Client: My target is a C-type lectin domain of mouse macrophage mannose receptor 1, and the site is a helix and its immediate surroundings.

The target sequence is: KTSMCFKLYAKGKHEKKTWFESRDFCKAIGGELASIKSKDEQQVIWRLITSSGSYHELFWLGLTYGSPSEGFTWSDGSPVSYENWAYGEPNNYQNVEYCGELKGDPGMSWNDINCEHLNNWICQ

The starting nanobody is: EVQLVESGGGLVQPGRSLTLSCAASGFTSRIIVIGWYRQAPGKQRELVAAIIYKRPEYADSVKGRFTISRDNAKNSIYLQMNSLRPEDTALYYCAALLRGERDFYWGQGTQVTVSS

Computed backbone of the complex, before any changes:
């Protein structure tokens, strides 16, 4: 039976990280930035958000732009098939560096944003 | 690519201190994560301490006892291990991740044994 283990890192402003820093943090502790590959996994993360009191927080996921032909991919190398993009997303007009974040509310929607933005993150 | 060579391991009594050193060579300017990992017999390798984008991170089990530091002029990192306990006994590895790469480079390891 699969048991996906996620860990939330909800931090004060000075401890938030870019997407790249968050990815490398997760790798350094033996994991990866979180992927959400099913509604079941989404619900696991939602329960962690509610139990930790991190409601309304934003978190980096392993979503990154691979190439025009691939679009967004998970940082573990797998393709994105289950999607929960917010209405109108992804929409990064400036086309600089695209990474995906999760909004910690009941919708659990994703948004693309500049990878250099400082955010909370989730490891798996 | 980088090469990592650990040193400073040995046998020490509980409560004593030991300093591990890791000398890095090769494309060291590209290192974004560098630190210490350990593996005790029958256990999985675990993080001890690492410098991640210039910020040190520590395993909970070593916070307050171990300190990681980096000397860029010597391309070396150090692990100061104070108040050593028998459960710190392990093979200690230096490891680094380079910008743009997915896999860590690993040293050969240096044994630390804490025993009375």
């Amino acid at each position: 039976k699969t048991s996906m283990c996620f860990k939330l890192y909800a931090k004060g402003k000075h401890e938030k990280k870019t997407w790249f820093e968050s990815r490398d943090f997760c790798k350094a502790i033996g994991g990866e930035l979180a992927s959400i590959k099913s509604k079941d996994e989404q619900q696991v993360i939602w329960r962690l958000i509610t139990s930790s009191g991190s409601y309304h927080e934003l978190f980096w996921l392993g979503l990154t732009y691979g190439s025009p032909s691939e679009g967004f991919t998970w940082s573990d190398g797998s393709p994105v098939s289950y999607e929960n993009w917010a209405y109108g997303e992804p929409n990064n007009y400036q086309n600089v560096e695209y990474c995906g974040e999760l909004k910690g509310d009941p919708g659990m929607s994703w948004n693309d944003i500049n990878c250099e933005h400082l955010n909370n993150w989730i490891c798996q | 690519e980088v090469q990592l060579v650990e040193s400073g391991g040995g046998l020490v009594q509980p409560g004593r201190s030991l300093t591990l050193s890791c000398a890095a060579s090769g494309f060291t300017s590209r290192i974004i994560v560098i630190g210490w990992y350990r593996q005790a017999p029958g256990k999985q390798r675990e993080l001890v301490a690492a410098i991640i984008y210039k910020r040190p991170e520590y395993a909970d089990s070593v916070k307050g006892r171990f300190t990681i530091s980096r000397d860029n002029a010597k391309n070396s990192i150090y692990l100061q291990m104070n108040s050593l306990r028998p459960e710190d006994t392990a093979l200690y590895y230096c490891a680094a991740l380079l910008r743009g790469e997915r896999d860590f480079y690993w040293g050969q390891g240096t044994q630390v044994t804490v025993s009375s």

How should I read the comparisons?

Consultant: Structures and binding changes alike are computed predictions, not measurements. Each design mutates the reference, the best nanobody so far, and is compared with it. Numbering is sequential along each chain, not by an antibody scheme.

Client: Take tyrosine in place of Ile52 and asparagine in place of Tyr53 in CDR2, with leucine in place of Phe104 in CDR3.

Consultant: That design ranks lower than the start. Neither nanobody can be placed reliably on the target, so contacts cannot explain the difference.

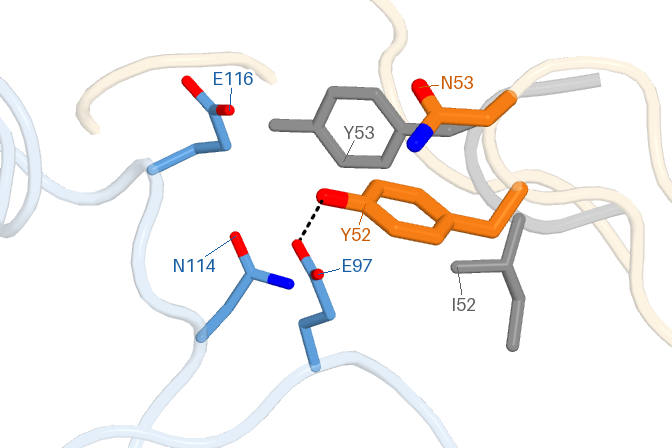
Tyrosine in place of Ile52 and asparagine in place of Tyr53, with the old binder laid onto the new pose, old side chains gray, new ones orange, and target Glu97, Asn114 and Glu116 blue. Dashes in these pictures mark polar contacts in a single prediction; the discussion ignores those that don't recur across predictions.

Client: What about lysine in place of Tyr53, alanine in place of Glu57, also in CDR2, and tryptophan in place of Phe104?

Consultant: The combination is computed to be unfavorable. It makes CDR2 more positive and enlarges a CDR3 ring, but the binding geometry stays uncertain.

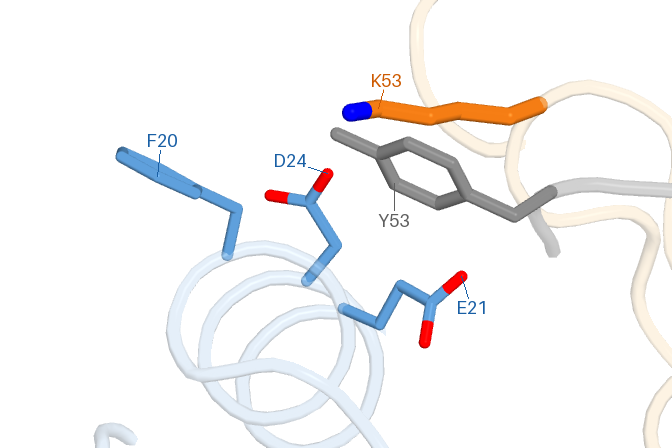
Lysine in place of Tyr53, with target Phe20, Glu21 and Asp24.

Client: And glutamate in place of Ile32 in CDR1, phenylalanine in place of Tyr53, and valine in place of Leu97 in CDR3?

Consultant: It ranks lower. Without a dependable pose, nothing singles out the added charge, the missing hydroxyl or the shorter side chain.

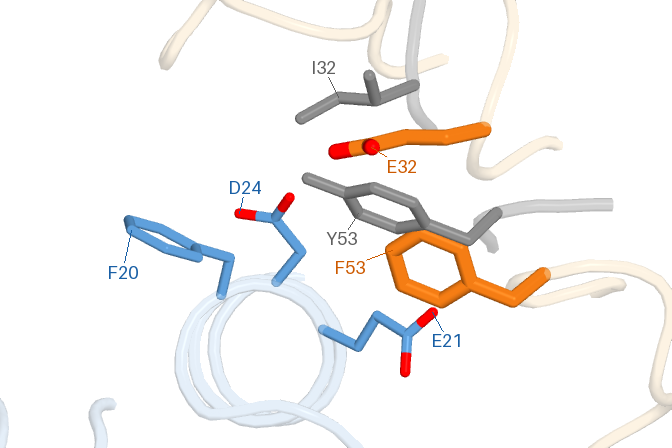
Phenylalanine in place of Tyr53 and glutamate in place of Ile32, with target Phe20, Glu21 and Asp24.

Client: Suppose asparagine goes in place of each of Ile32, Tyr53 and Leu97.

Consultant: This too is computed to be unfavorable. Small polar amides replace largely hydrophobic side chains, and no clear interface emerges. The start remains the reference.

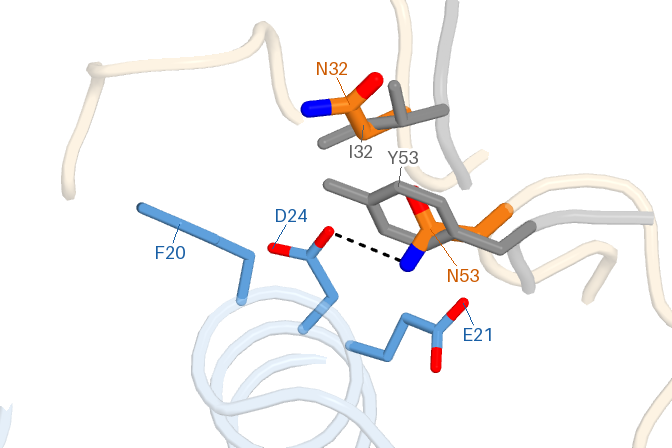
Asparagine in place of Tyr53 and Ile32, with target Phe20, Glu21 and Asp24.

Client: How does leucine in place of Arg102, in CDR3, fare?

Consultant: It ranks far higher and becomes the reference. The nanobody now has a credible pose, with Leu102 just grazing the target's Arg23 and Lys27. Removing a positive charge near those basic residues may help in this sequence context, though such light contact does not by itself explain so large a gain.

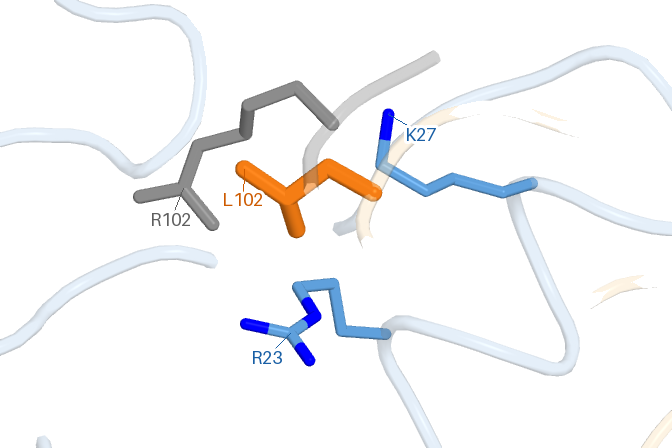
Leucine in place of Arg102, with target Arg23 and Lys27.

Client: From there, what about lysine in place of Arg55 in CDR2, histidine in place of Glu57, and tryptophan in place of Phe104?

Consultant: Together they are computed to be strongly unfavorable. In the reference, Arg55 forms a salt bridge with target Glu15, Glu57 rests on target Phe25, and Phe104 lies against target Lys27 and Ala28. Although lysine keeps the charge and tryptophan stays aromatic, the pose becomes unreliable, and no single mutation can be blamed.

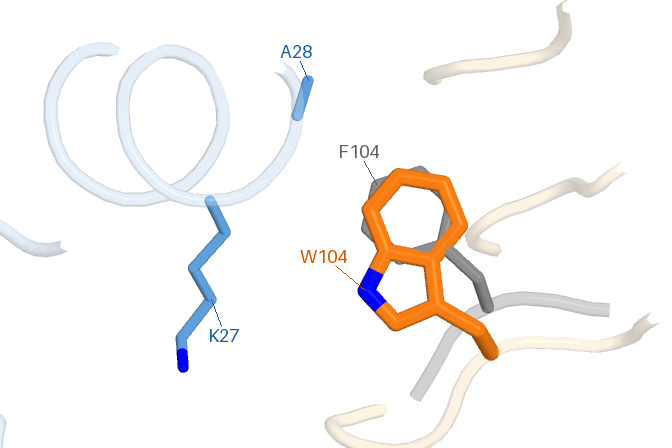
Tryptophan in place of Phe104, with target Lys27 and Ala28.

Client: Consider tryptophan in place of Ile52, with histidine in place of both Arg55 and Leu97.

Consultant: That ranks far lower. The reference sets Ile52 against target Phe25 and Ala28, pairs Arg55 with target Glu15, and leans Leu97 on target Asp24. With rings at all these positions, the placement is too uncertain to show which is responsible.

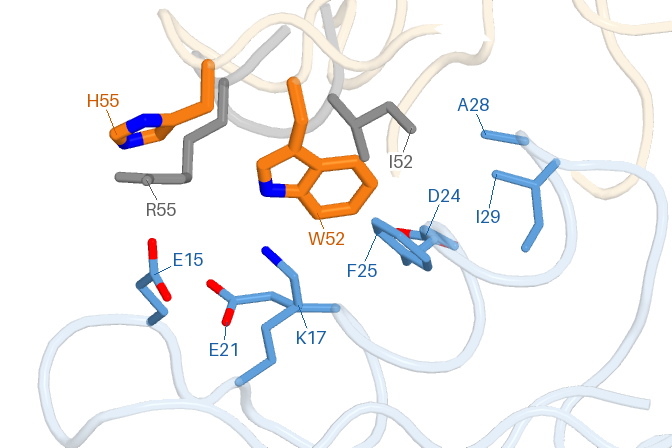
Tryptophan in place of Ile52 and histidine in place of Arg55, laid onto the earlier design's pose, with target residues including Glu15, Phe25 and Ala28.

Client: What does histidine in place of Tyr53 do alone?

Consultant: It is computed to be strongly unfavorable. Tyr53 lies against the target's Glu21 and Asp24 and hydrogen-bonds to that aspartate, whereas the histidine design has no well-defined pose. The smaller ring plausibly cannot supply both the packing and the reach of tyrosine's hydroxyl.

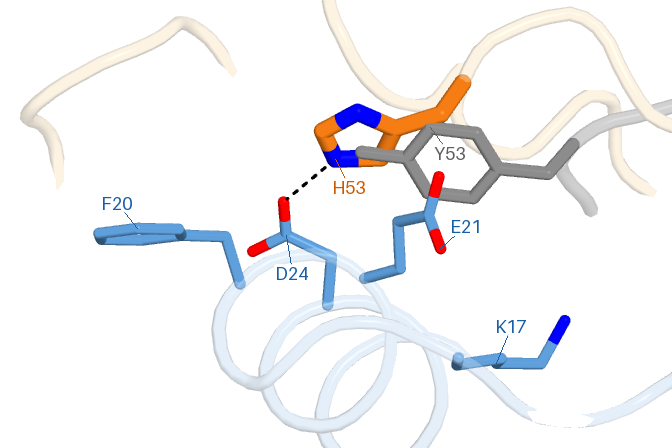
Histidine in place of Tyr53, with target Lys17, Phe20, Glu21 and Asp24.

Client: And arginine in place of Ile32?

Consultant: The design ranks lower. Ile32 sits against target Asp24, which arginine only brushes despite its opposite charge. Elsewhere, binder Val33, Leu47 and Arg55 lose their packing against target Ala28, Ile29 and Glu15, respectively, and Arg55 comes near the target's similarly charged Lys17. This suggests that the long side chain shifts the whole interface.

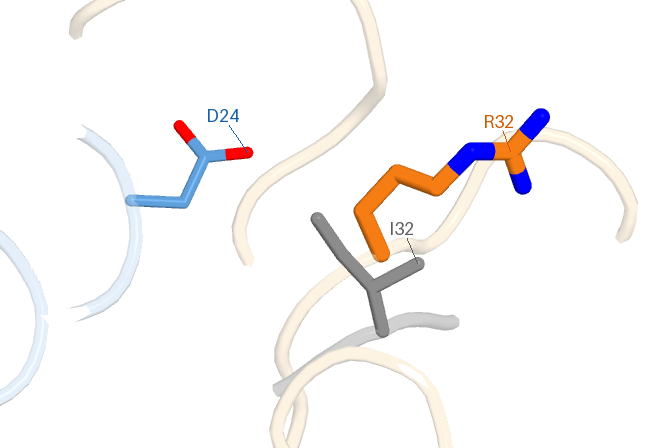
Arginine in place of Ile32, with target Asp24.

Client: What happens with valine in place of Ile32, glutamate in place of Lys54 in CDR2, and arginine in place of Leu102?

Consultant: The set is computed to be favorable, and all three mutations pass into the new reference. Val32 touches target Asp24 more lightly than isoleucine does, position 54 makes no steady contact either way, and the restored Arg102 sits near the positive target Arg23. These contacts do not explain the gain, but they show that a pose does not require leucine at 102.

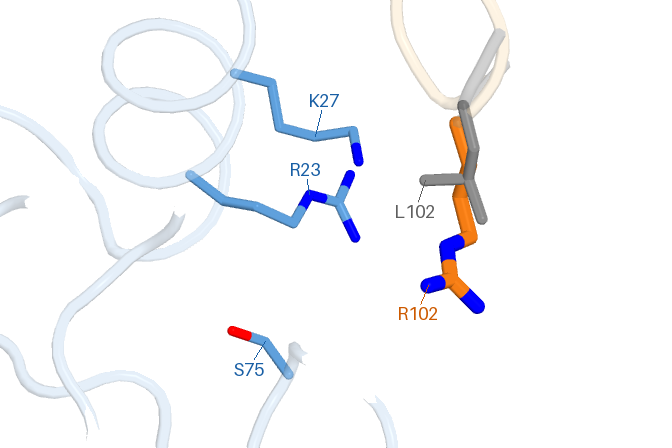
Arginine in place of Leu102, with target Arg23, Lys27 and Ser75.

Client: How about alanine in place of Val33 in CDR1, arginine in place of Leu97, and leucine in place of Phe104?

Consultant: It ranks far lower. In the reference, Val33 meets target Ala28, Leu97 meets target Asp24, and Phe104 covers target Lys27 and Ala28. The variant has no trustworthy pose, perhaps because shrinking or charging these hydrophobic side chains spoils their fit to the helix.

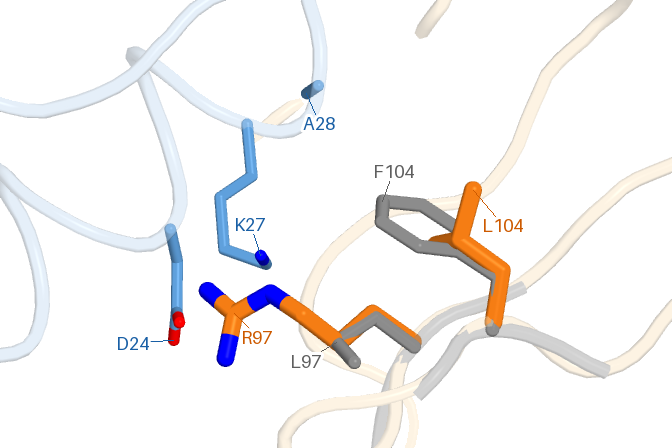
Arginine in place of Leu97 and leucine in place of Phe104, laid onto the earlier design's pose, with target Asp24, Lys27 and Ala28.

Client: Take histidine in place of Val32, arginine in place of Leu97, and tryptophan in place of Phe104.

Consultant: These are computed to be strongly unfavorable. Bulkier residues replace those touching target Asp24, Lys27 and Ala28, and the geometry becomes doubtful. Arg97 is shared with the previous design, making it a suspect, though neither design isolates it.

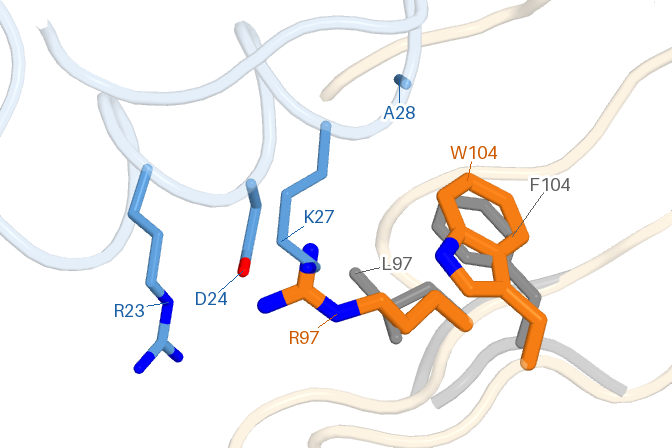
Arginine in place of Leu97 and tryptophan in place of Phe104, laid onto the earlier design's pose, with target Arg23, Asp24, Lys27 and Ala28.

Client: What of phenylalanine in place of Tyr53, glutamate in place of Arg55, and threonine in place of Leu97?

Consultant: This design ranks far lower, with no reliable placement. Phenylalanine lacks the hydroxyl for a hydrogen bond to target Asp24, glutamate reverses the charge that pairs with target Glu15, and threonine offers target Asp24 less packing surface than leucine. Any of these could contribute.

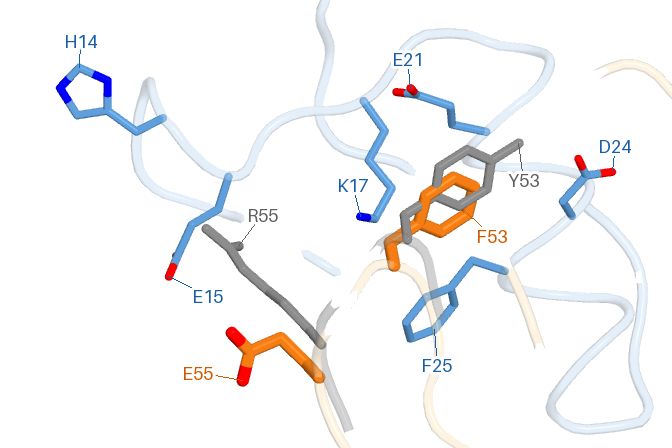
Phenylalanine in place of Tyr53 and glutamate in place of Arg55, with target residues including Glu15, Glu21 and Asp24.

Client: And arginine in place of Tyr53, serine in place of Arg55, and glycine in place of Arg102?

Consultant: That is computed to be strongly unfavorable. Arg53 trades tyrosine's packing and hydrogen bond for a salt bridge with target Asp24, but lies near the target's positive Arg23. Ser55 loses the bridge to target Glu15 and merely skims target Lys17, while Gly102 sheds the charge near target Arg23 and grazes target Lys27.

Binder Val32 and Ile52 settle onto target Asp24, Leu97 moves from there to target Lys27, and binder Leu47 leaves target Ile29. The new contacts apparently do not repay the lost ones.

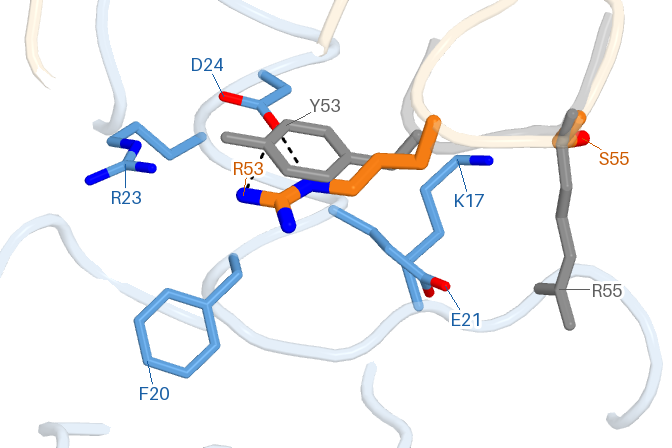
Arginine in place of Tyr53 and serine in place of Arg55, with the old binder laid onto the new pose and target residues including Lys17, Arg23 and Asp24.

Client: Consider tryptophan in place of Ile52, histidine in place of Arg55, and leucine in place of Glu57.

Consultant: It ranks higher and becomes the reference. Where Ile52 touches target Phe25 and Ala28, the broad ring of Trp52 spans the target's Lys17, Glu21, Asp24, Phe25 and Trp121, with a hydrogen bond to the Glu21 backbone. His55 exchanges the salt bridge with target Glu15 for a hydrogen bond to target Lys17, and Leu57 gives target Phe25 a nonpolar neighbor instead of a charged one. Binder Leu97 and the Arg102 backbone also engage target Lys27, while Phe104 loses target Ala28.

Trp52 and His55 also appear in the much lower-ranked design containing His97. Keeping Leu97 or adding Leu57 may make the difference, but positions 32, 54 and 102 differ too.

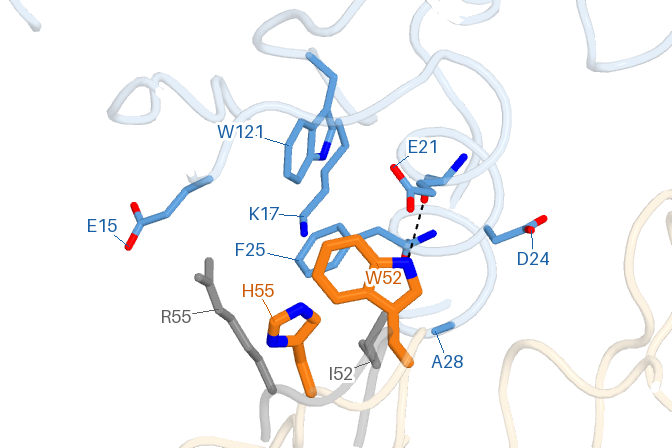
Tryptophan in place of Ile52 and histidine in place of Arg55, with target residues including Lys17, Glu21, Phe25 and Trp121.

Client: What about serine in place of Trp52, methionine in place of Arg102, and tyrosine in place of Phe104?

Consultant: The combination is computed to be strongly unfavorable, and its pose is unresolved. Serine cannot cover the surface that Trp52 does, which is a plausible cause. However, Arg102 and Phe104 both contact target Lys27 in the reference, so their replacements may matter too.

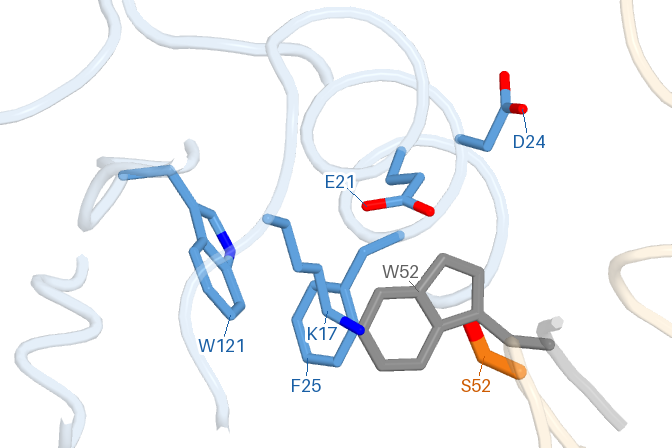
Serine in place of Trp52, with target Lys17, Glu21, Asp24, Phe25 and Trp121.

Client: Which design is best overall?

Consultant: The one carrying Val32, Trp52, Glu54, His55 and Leu57, with Arg102 as at the start. It ranks far higher than the starting nanobody, and its interface is predicted with moderate confidence.

Its sequence is: EVQLVESGGGLVQPGRSLTLSCAASGFTSRIVVIGWYRQAPGKQRELVAAIWYEHPLYADSVKGRFTISRDNAKNSIYLQMNSLRPEDTALYYCAALLRGERDFYWGQGTQVTVSS

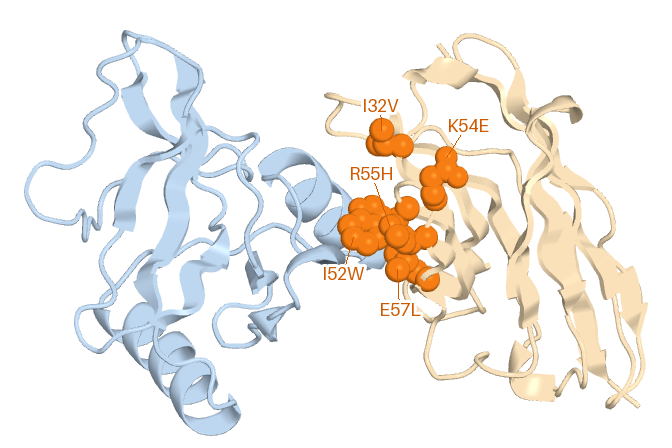
The whole final complex, with the target pale blue, the binder pale orange and side chains that differ from the start as orange spheres.

Client: So what does this target want from a binder?

Consultant: The predictions favor aromatic and aliphatic side chains fitted along the helix, supported by hydrogen bonds. In CDR2, the clearest preference is tyrosine at 53, facing target Glu21 and Asp24. Tryptophan at 52, histidine at 55 and leucine at 57 are favored as a group around target Lys17 and Phe25.

Binder Val32, Val33 and Leu97 supply aliphatic packing around target Asp24, while Phe104 and the backbone at 102 meet target Lys27. Framework Tyr37 hydrogen-bonds to the backbone of target Ala28 and framework Leu47 rests on target Ile29, though no mutation tests either.

The predictions disfavor histidine at 53 and arginine at 32. Every design replacing Leu97 or Phe104 also ranks lower, though always alongside other mutations. They also argue against answering target Asp24 with positive charge: designs with arginine at 32, 53 or 97 all rank lower, perhaps because the target's own Arg23 and Lys27 lie close by.